Redesigning a nanobody against a Streptomyces phosphopantetheine-binding protein

The surface this nanobody covers is a mostly helical face of a phosphopantetheine-binding protein from Streptomyces. It combines a hydrophobic patch of leucine and isoleucine with several acidic side chains. All structures and binding effects described here are computed, and none has been measured.

Target sequence: MINASPVNHEPEQGVVMSQASAESSALERLLEVISDTLEMEVKDGSVSFLGLGGDSLAAIIVAETLREEGLIVEIGDIFSDMPLERVATALQAP

Starting nanobody sequence: QVQLVESGGGLVQAGGSLKVSCAASGRDTEKLYMAWFRQAPGKEREFVSGISRNGFAIYADSVKGRFTISRDNTKNTVSLQMDSLKPEDTAVYYCAAVVGRLSRLLRAEKVDYWGQGTQVTVSS

A model of the two together, with the target as the first chain:
Amino acid sequence: MINASPVNHEPEQGVVMSQASAESSALERLLEVISDTLEMEVKDGSVSFLGLGGDSLAAIIVAETLREEGLIVEIGDIFSDMPLERVATALQAP
Amino acid sequence: QVQLVESGGGLVQAGGSLKVSCAASGRDTEKLYMAWFRQAPGKEREFVSGISRNGFAIYADSVKGRFTISRDNTKNTVSLQMDSLKPEDTAVYYCAAVVGRLSRLLRAEKVDYWGQGTQVTVSS
């Protein structure tokens, strides 16, 4: 009745999705933080922070939010015309 | 489950200084992002300054260099030291707190907890 078998739990798929999407997860995290900070929906990493109209205060907030979530990035990489997908490749674990 | 109580407001001459404080009580107050907003007569509440759980401070351009936010986690207080005060700083100052993320401090509608407000009046 409640004999849930280990076969019904798919930890391997969950782990594989996390590992396979590690770089995609970094971009998704960056876009989410930027979207939240600028109050807009940003789904496309080909745009830049400056292209979205972001200012220096917003860039500072994005950088600090990412740092608190375990990702280091230079404010100057965010506050630039660099495509966000490239900014995401520069995120570093501390 | 969080309560915020402001203190320290008052009347001060232009060019003077004033310190407002906010005491936080309740569960998990050390995890809060804290901010000061202000509301002048006839205007909307606006962000003044914020501070992360770890003490990282941010400021609106209009107060940068004149105001200093700090927090004391042993007393669960956040303070705003206001120097070089101007008549346009006259407002009700509100303590604000958010859960989750620093970016939510920028917008009044994202604030999870508000204090009652304390009046700061800067006379010419």

Residues are numbered sequentially along each chain, without an antibody numbering scheme. The target's hydrophobic patch consists of Leu57, Ile60 and Ile61. Its acidic residues Glu32, Asp36, Glu64, Glu68 and Glu69 lie in helices, and Glu39 lies in a loop. The nanobody meets them with its three binding loops, chiefly through Tyr33 in CDR1, Phe56 and Ile58 in CDR2, and the stretch from Arg101 to Lys110 in CDR3. Every replacement is made in the nanobody, and each variant is built from and compared with the current lead, initially the starting design.

The L102R, S103G variant should bind the target far less tightly than the current lead. In the lead, Leu102 of CDR3 rests against the target's Ile61 and Glu64, while Ser103 hydrogen-bonds to Asp36 and touches Thr37. The variant cannot be placed reliably on the target. Arginine brings charge to a partly hydrophobic site and glycine removes a hydroxyl, so either could be responsible.

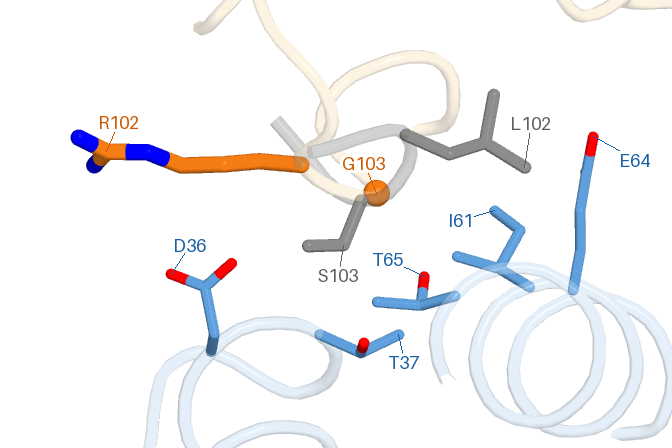
L102R and S103G near the target's Asp36, Thr37, Ile61 and Glu64, with old side chains in gray, new ones in orange and target residues in blue. Here and below, any dashes link polar atoms that lie close in one sampled model; a bond that most other predictions lack is treated as absent in the text.

Grafting F56D, S103D, R104W and R107W onto the lead is predicted to loosen its grip greatly. The lead's Phe56 covers the target's Ile60 and Glu64, Arg104 grazes Asp36, and Arg107 forms a salt bridge with Glu39. No dependable binding arrangement emerges for the variant. Adding two carboxylates and removing two positive charges plausibly suits this acidic surface poorly.

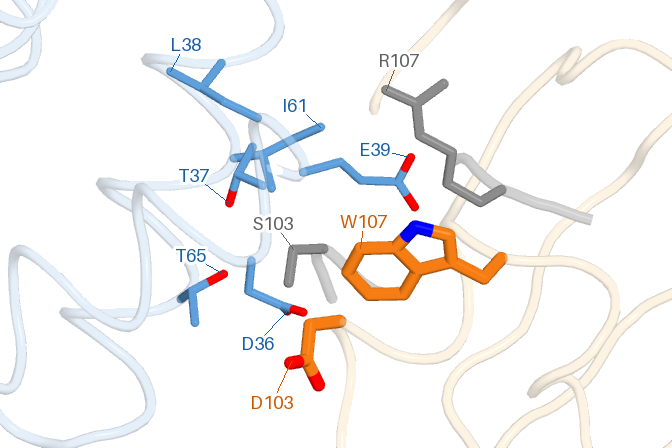
S103D and R107W, with the variant laid onto the earlier design's pose, near the target's Asp36, Thr37 and Glu39.

For the F56Y, Y59R, L106I, R107Y variant, predicted affinity falls. The nanobody's Leu106 ordinarily lies against the target's Leu57 and Ile61, and Tyr59 only brushes Leu57. The variant changes the shape of the first, charges the second, adds a hydroxyl to the ring at 56 and removes the charge facing the target's Glu39. Its position on the target is uncertain, so the loss cannot be traced to one replacement.

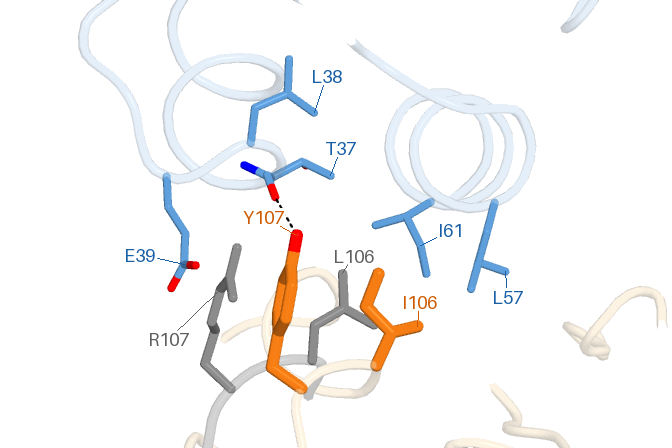
R107Y and L106I beside the target's Glu39, Leu57 and Ile61.

With R101F, the affinity prediction points down. Arg101 of CDR3 forms salt bridges with the target's Glu32 and Glu69 and leans on Thr65. Phenylalanine offers bulk but cannot pair with a carboxylate, and the variant finds no well-defined placement. This single replacement suggests that arginine's charge helps anchor the loop.

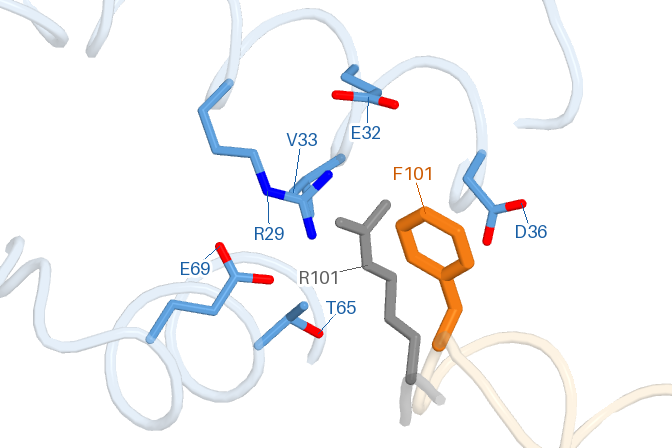
R101F among the target's Glu32, Asp36, Thr65 and Glu69.

The V111I variant should bind more tightly than the current lead. Neither valine nor the slightly larger isoleucine at this CDR3 position makes steady contact with the target, so the contacts do not explain the gain. An effect on the loop's own packing is possible. V111I is carried forward.

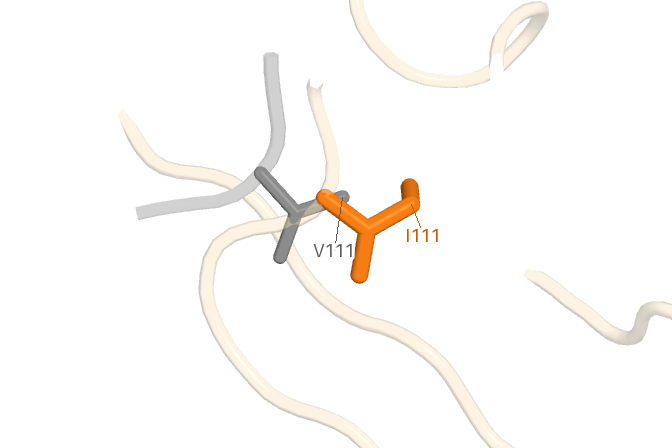
V111I, with no target residue close enough to be drawn.

Adding Y33K and S52T improves the lead's predicted grip. Tyr33 of CDR1 lies against the target's Glu68 and hydrogen-bonds to it, whereas Lys33 forms a salt bridge with it. In CDR2, Ser52 only skims Glu68, and Thr52 skims both Glu64 and Glu68. The nanobody's Leu102 also settles against the target's Ile61, as it does in the starting design. The new charge pair is an attractive explanation, although the two replacements are not tested apart. Both join the lead.

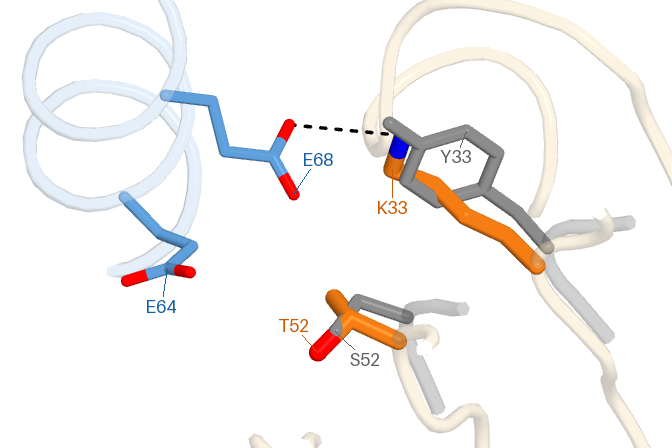
Y33K and S52T next to the target's Glu64 and Glu68.

For the F56K, R107M variant, computed affinity falls steeply. Lysine replaces the ring covering the target's Ile60 and Glu64. Methionine gives up both the salt bridge to Glu39 and a hydrogen bond that Arg107 makes to the target's Thr37 backbone in this lead. The variant has no trustworthy placement, and the cost cannot be divided between the two sites.

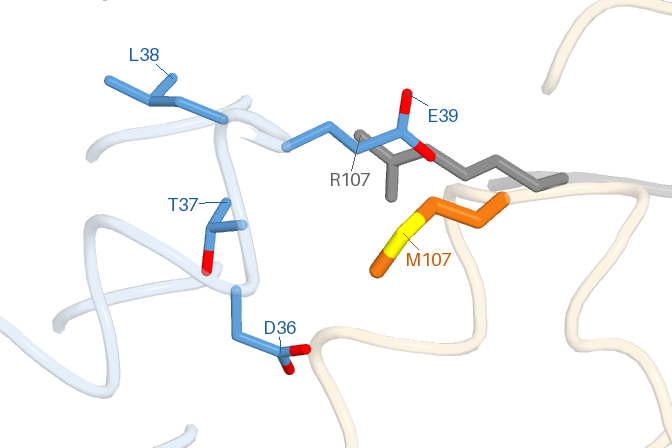
R107M near the target's Thr37 and Glu39.

The prediction for F56V is a sharp drop in affinity. Valine still touches the target's Glu64 but does not reach Ile60 as phenylalanine does, and the nanobody's Arg101 loses a salt bridge to Asp36. In this lead, the smaller side chain probably leaves part of the hydrophobic patch uncovered.

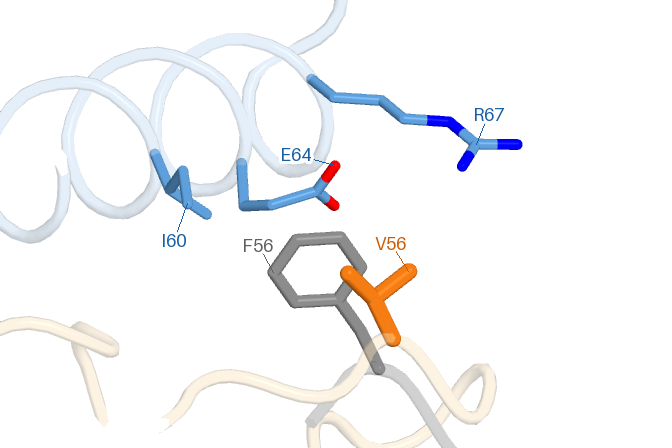
F56V beside the target's Ile60, Glu64 and Arg67.

The F56H variant should bind much less tightly than the lead. Histidine hydrogen-bonds to the target's Glu64 and touches Arg67, but it too leaves Ile60. The nanobody shifts, so that Leu106 takes up contact with the target's Leu57 while Ile58 loses it, and Arg101 parts from Glu69. A new hydrogen bond apparently cannot repay the lost hydrophobic contact and the rearrangement.

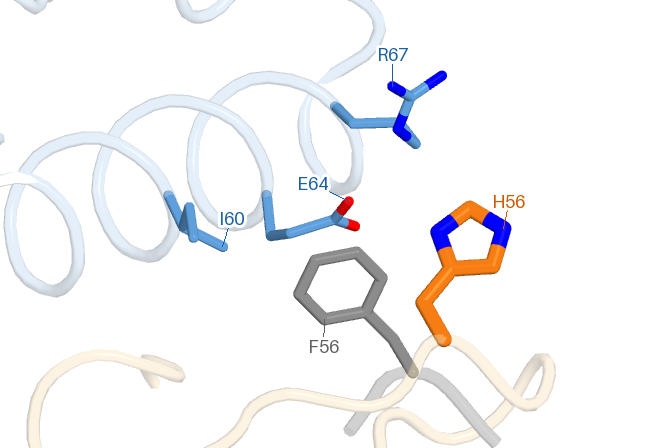
F56H beside the target's Ile60, Glu64 and Arg67.

Grafting R53P, N54R, F56V and V98A onto the lead improves its modelled grip. In CDR2, Asn54 only grazes the target's Glu64 and Arg67. Arg54 lies along both and forms a salt bridge with Glu64, despite the like charge of Arg67 nearby. Val56 again misses Ile60, but this time the nanobody's Ile58 covers it. Ser103 loses its contact with the target's Thr37, and positions 53 and 98 make no steady target contact before or after.

All four replacements are carried forward. Since F56V alone is strongly unfavorable, its companions evidently change the balance. The new salt bridge and the restored cover on the target's Ile60 are likely contributors, but no variant separates the three accompanying replacements.

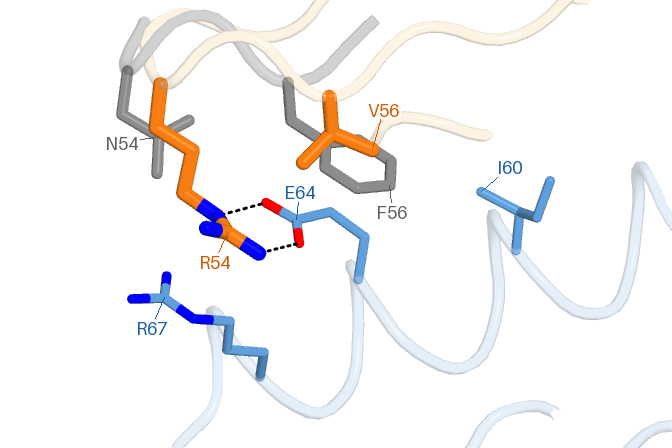
N54R and F56V near the target's Ile60, Glu64 and Arg67.

For the Y59L, L102F variant, predicted affinity falls a long way. Leu59, like the tyrosine before it, hardly meets the target's Leu57, and Phe102 keeps leucine's contacts with Ile61 and Glu64. The nanobody even gains contacts, from Ser103 to Thr37 and from Leu106 to Leu57. These changes do not account for the loss, and they show that more contacts need not mean a better fit.

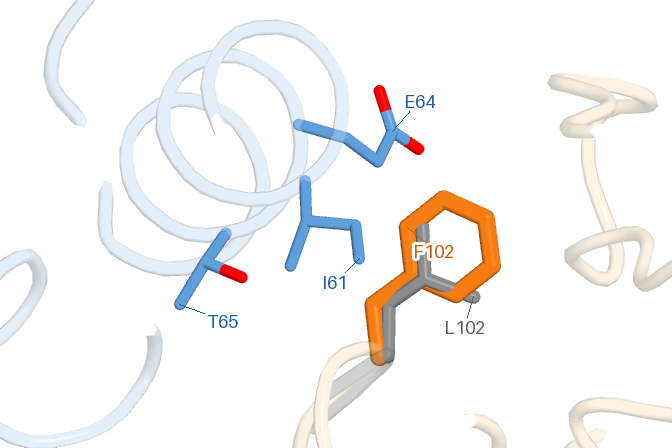
L102F against the target's Ile61, Glu64 and Thr65.

With R107K, the affinity prediction is about level. Lysine preserves the salt bridge with the target's Glu39, although it does not lie against that residue as arginine does. The extra packing seems to matter little, and the lead keeps Arg107.

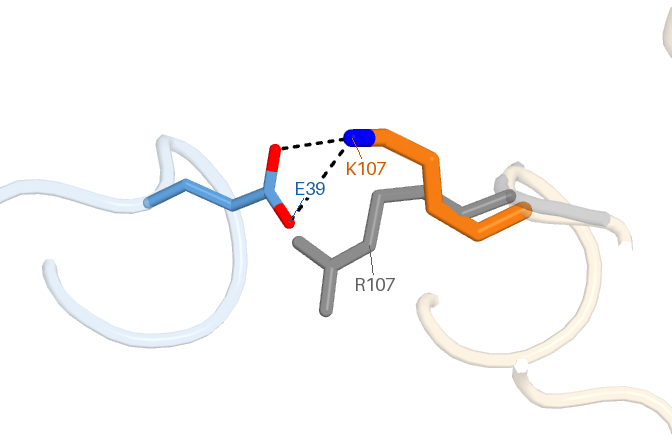
R107K beside the target's Glu39.

The S103D variant should bind far less tightly than the lead. Serine can donate a hydrogen bond to the target's Asp36, whereas a charged aspartate cannot, and it makes only glancing contact with Asp36 and Ile61. The nanobody's Arg101 also loses its salt bridges to Glu32 and Glu69. A negative charge beside this acidic cluster probably disturbs the neighboring part of CDR3 as well as its own site.

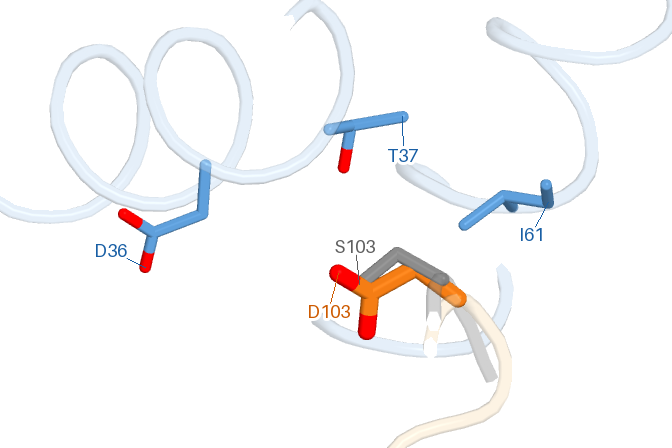
S103D near the target's Asp36, Thr37 and Ile61.

Introducing V56I, I58V, R101Y and L106F is expected to loosen the lead's grip severely. In the lead, Val56 touches the target's Glu64, Ile58 spans Leu57, Ile60 and Ile61, and Leu106 meets Ile61. The variant resizes all three and removes Arg101 from its partners Glu32, Asp36 and Glu69, leaving no convincing bound arrangement. The result agrees with R101F, though the other replacements may share the blame.

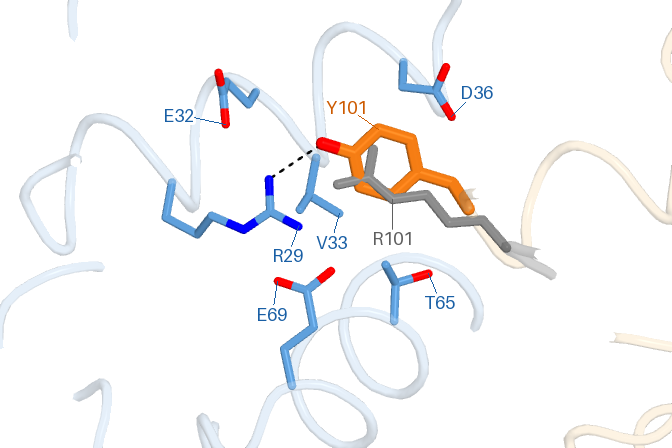
R101Y among the target's Glu32, Asp36, Thr65 and Glu69.

For the I58T, L102Q, S103H, R107S variant, computed affinity drops heavily. Two hydrophobic side chains that meet the target's Ile61 become polar, a bulky ring replaces the serine bonded to Asp36, and the charge facing Glu39 disappears. The variant cannot be positioned with confidence. Poorer cover of the hydrophobic patch is one reasonable explanation among several.

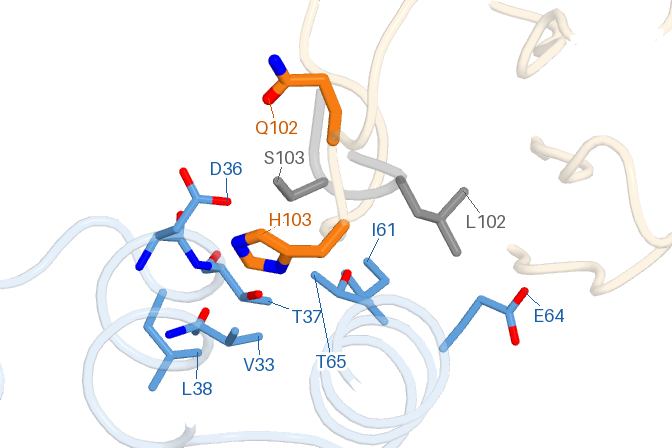
S103H and L102Q, with the variant laid onto the earlier design's pose, near the target's Asp36, Thr37, Ile61 and Glu64.

The prediction for V56R with R107N is a large loss of affinity. Arg56 gains a salt bridge with the target's Glu64 but comes close to the positive Arg67, and Asn107 holds Glu39 by a hydrogen bond in place of a salt bridge. Elsewhere, the nanobody's Arg54 loses its packing against Arg67, Ile58 leaves Ile60, and Arg101 leaves Asp36. A second arginine may crowd a site that Arg54 already serves.

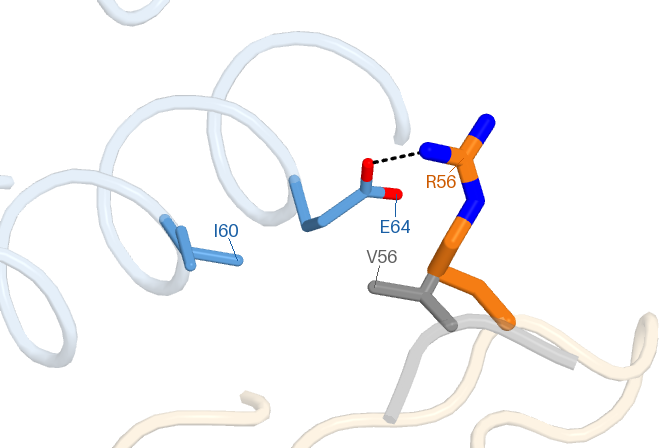
V56R next to the target's Ile60 and Glu64.

The R54K, I58W variant should bind much less tightly than the lead. Lys54 keeps the charge but makes no steady target contact, forfeiting the salt bridge to Glu64. Trp58 touches the target's Leu57 and Ile61 but, for all its size, misses Ile60. The nanobody's Ser103 regains contact with Thr37, while Arg101 loses Asp36 and approaches the target's like-charged Arg29. Either replacement could underlie the loss.

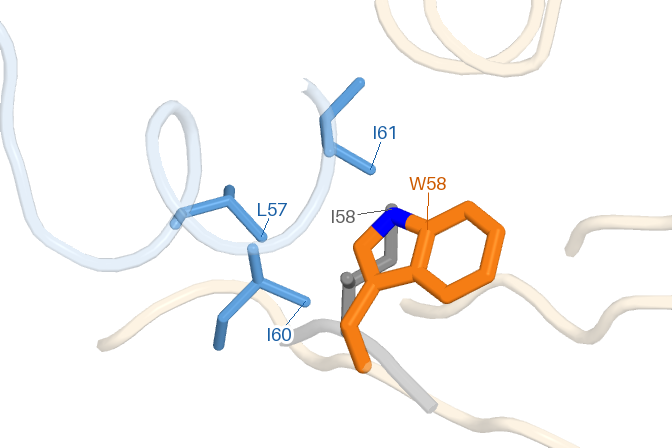
I58W over the target's Leu57, Ile60 and Ile61.

Grafting R107S onto the lead leaves its predicted grip essentially unchanged. Serine scarcely reaches the target's Glu39, so both the salt bridge and the packing are gone. This charge pair therefore appears dispensable, perhaps because water competes well for it. The losses in earlier variants that alter position 107 more likely arise from their other replacements. The lead retains Arg107.

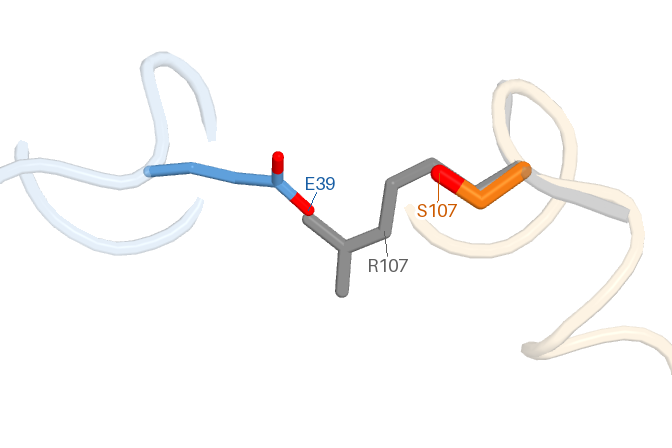
R107S beside the target's Glu39.

For the L102Y variant, predicted affinity falls. Tyrosine touches the target's Ile61 and Glu64 just as leucine does. The nanobody's Leu106 gains contact with Leu57 and Arg107 hydrogen-bonds to the Asp36 backbone, but Arg101 loses its salt bridge to Asp36. Together with the variant containing L102F, this suggests that an aromatic ring fits here less comfortably than leucine. The replacement is not kept.

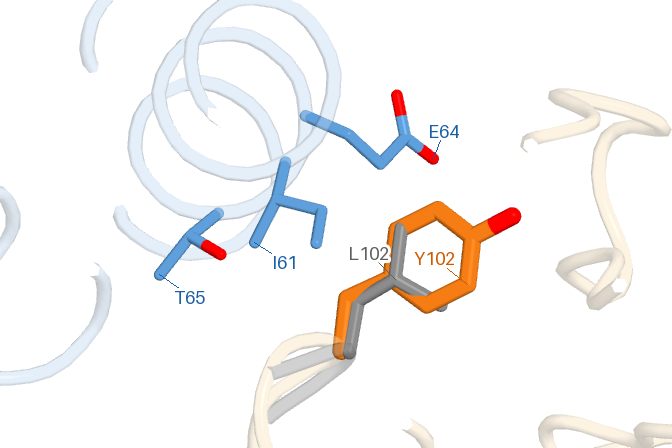
L102Y against the target's Ile61, Glu64 and Thr65.

The best design overall carries Y33K, S52T, R53P, N54R, F56V, V98A and V111I. It is predicted to bind far more tightly than the starting nanobody, and its interface is modelled with confidence.

Final nanobody sequence: QVQLVESGGGLVQAGGSLKVSCAASGRDTEKLKMAWFRQAPGKEREFVSGITPRGVAIYADSVKGRFTISRDNTKNTVSLQMDSLKPEDTAVYYCAAAVGRLSRLLRAEKIDYWGQGTQVTVSS

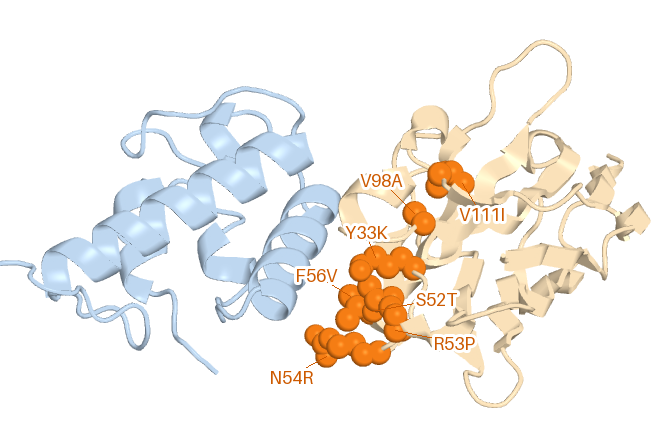
The whole final complex, with the target in pale blue, the nanobody in pale orange and side chains that differ from the start as orange spheres.

Against this target, the predictions favor well-fitted hydrophobic side chains accompanied by selected positive charges. The nanobody's Ile58, Leu102 and Leu106 cover the patch around the target's Ile61, with Ile58 also reaching Leu57 and Ile60. Arg101 engages the target's Glu32, Asp36 and Glu69, and the small hydrogen-bond donor Ser103 meets Asp36. Lys33 pairs with the target's Glu68 and Arg54 with Glu64, although both enter the design alongside other replacements. Position 56 depends on its neighbors: phenylalanine is preferred at first, and valine serves in a design where Arg54 is present and Ile58 covers the target's Ile60. Isoleucine is favored over valine at 111 without any steady target contact, while position 107 accepts arginine, lysine or serine about equally.

The predictions disfavor an acidic residue at nanobody position 103, aromatic rings at 101 or 102, and changes that leave the target's Ile60 uncovered. They also caution against judging a replacement by a single new salt bridge or hydrogen bond, since that gain can come with the loss of contacts elsewhere in the interface.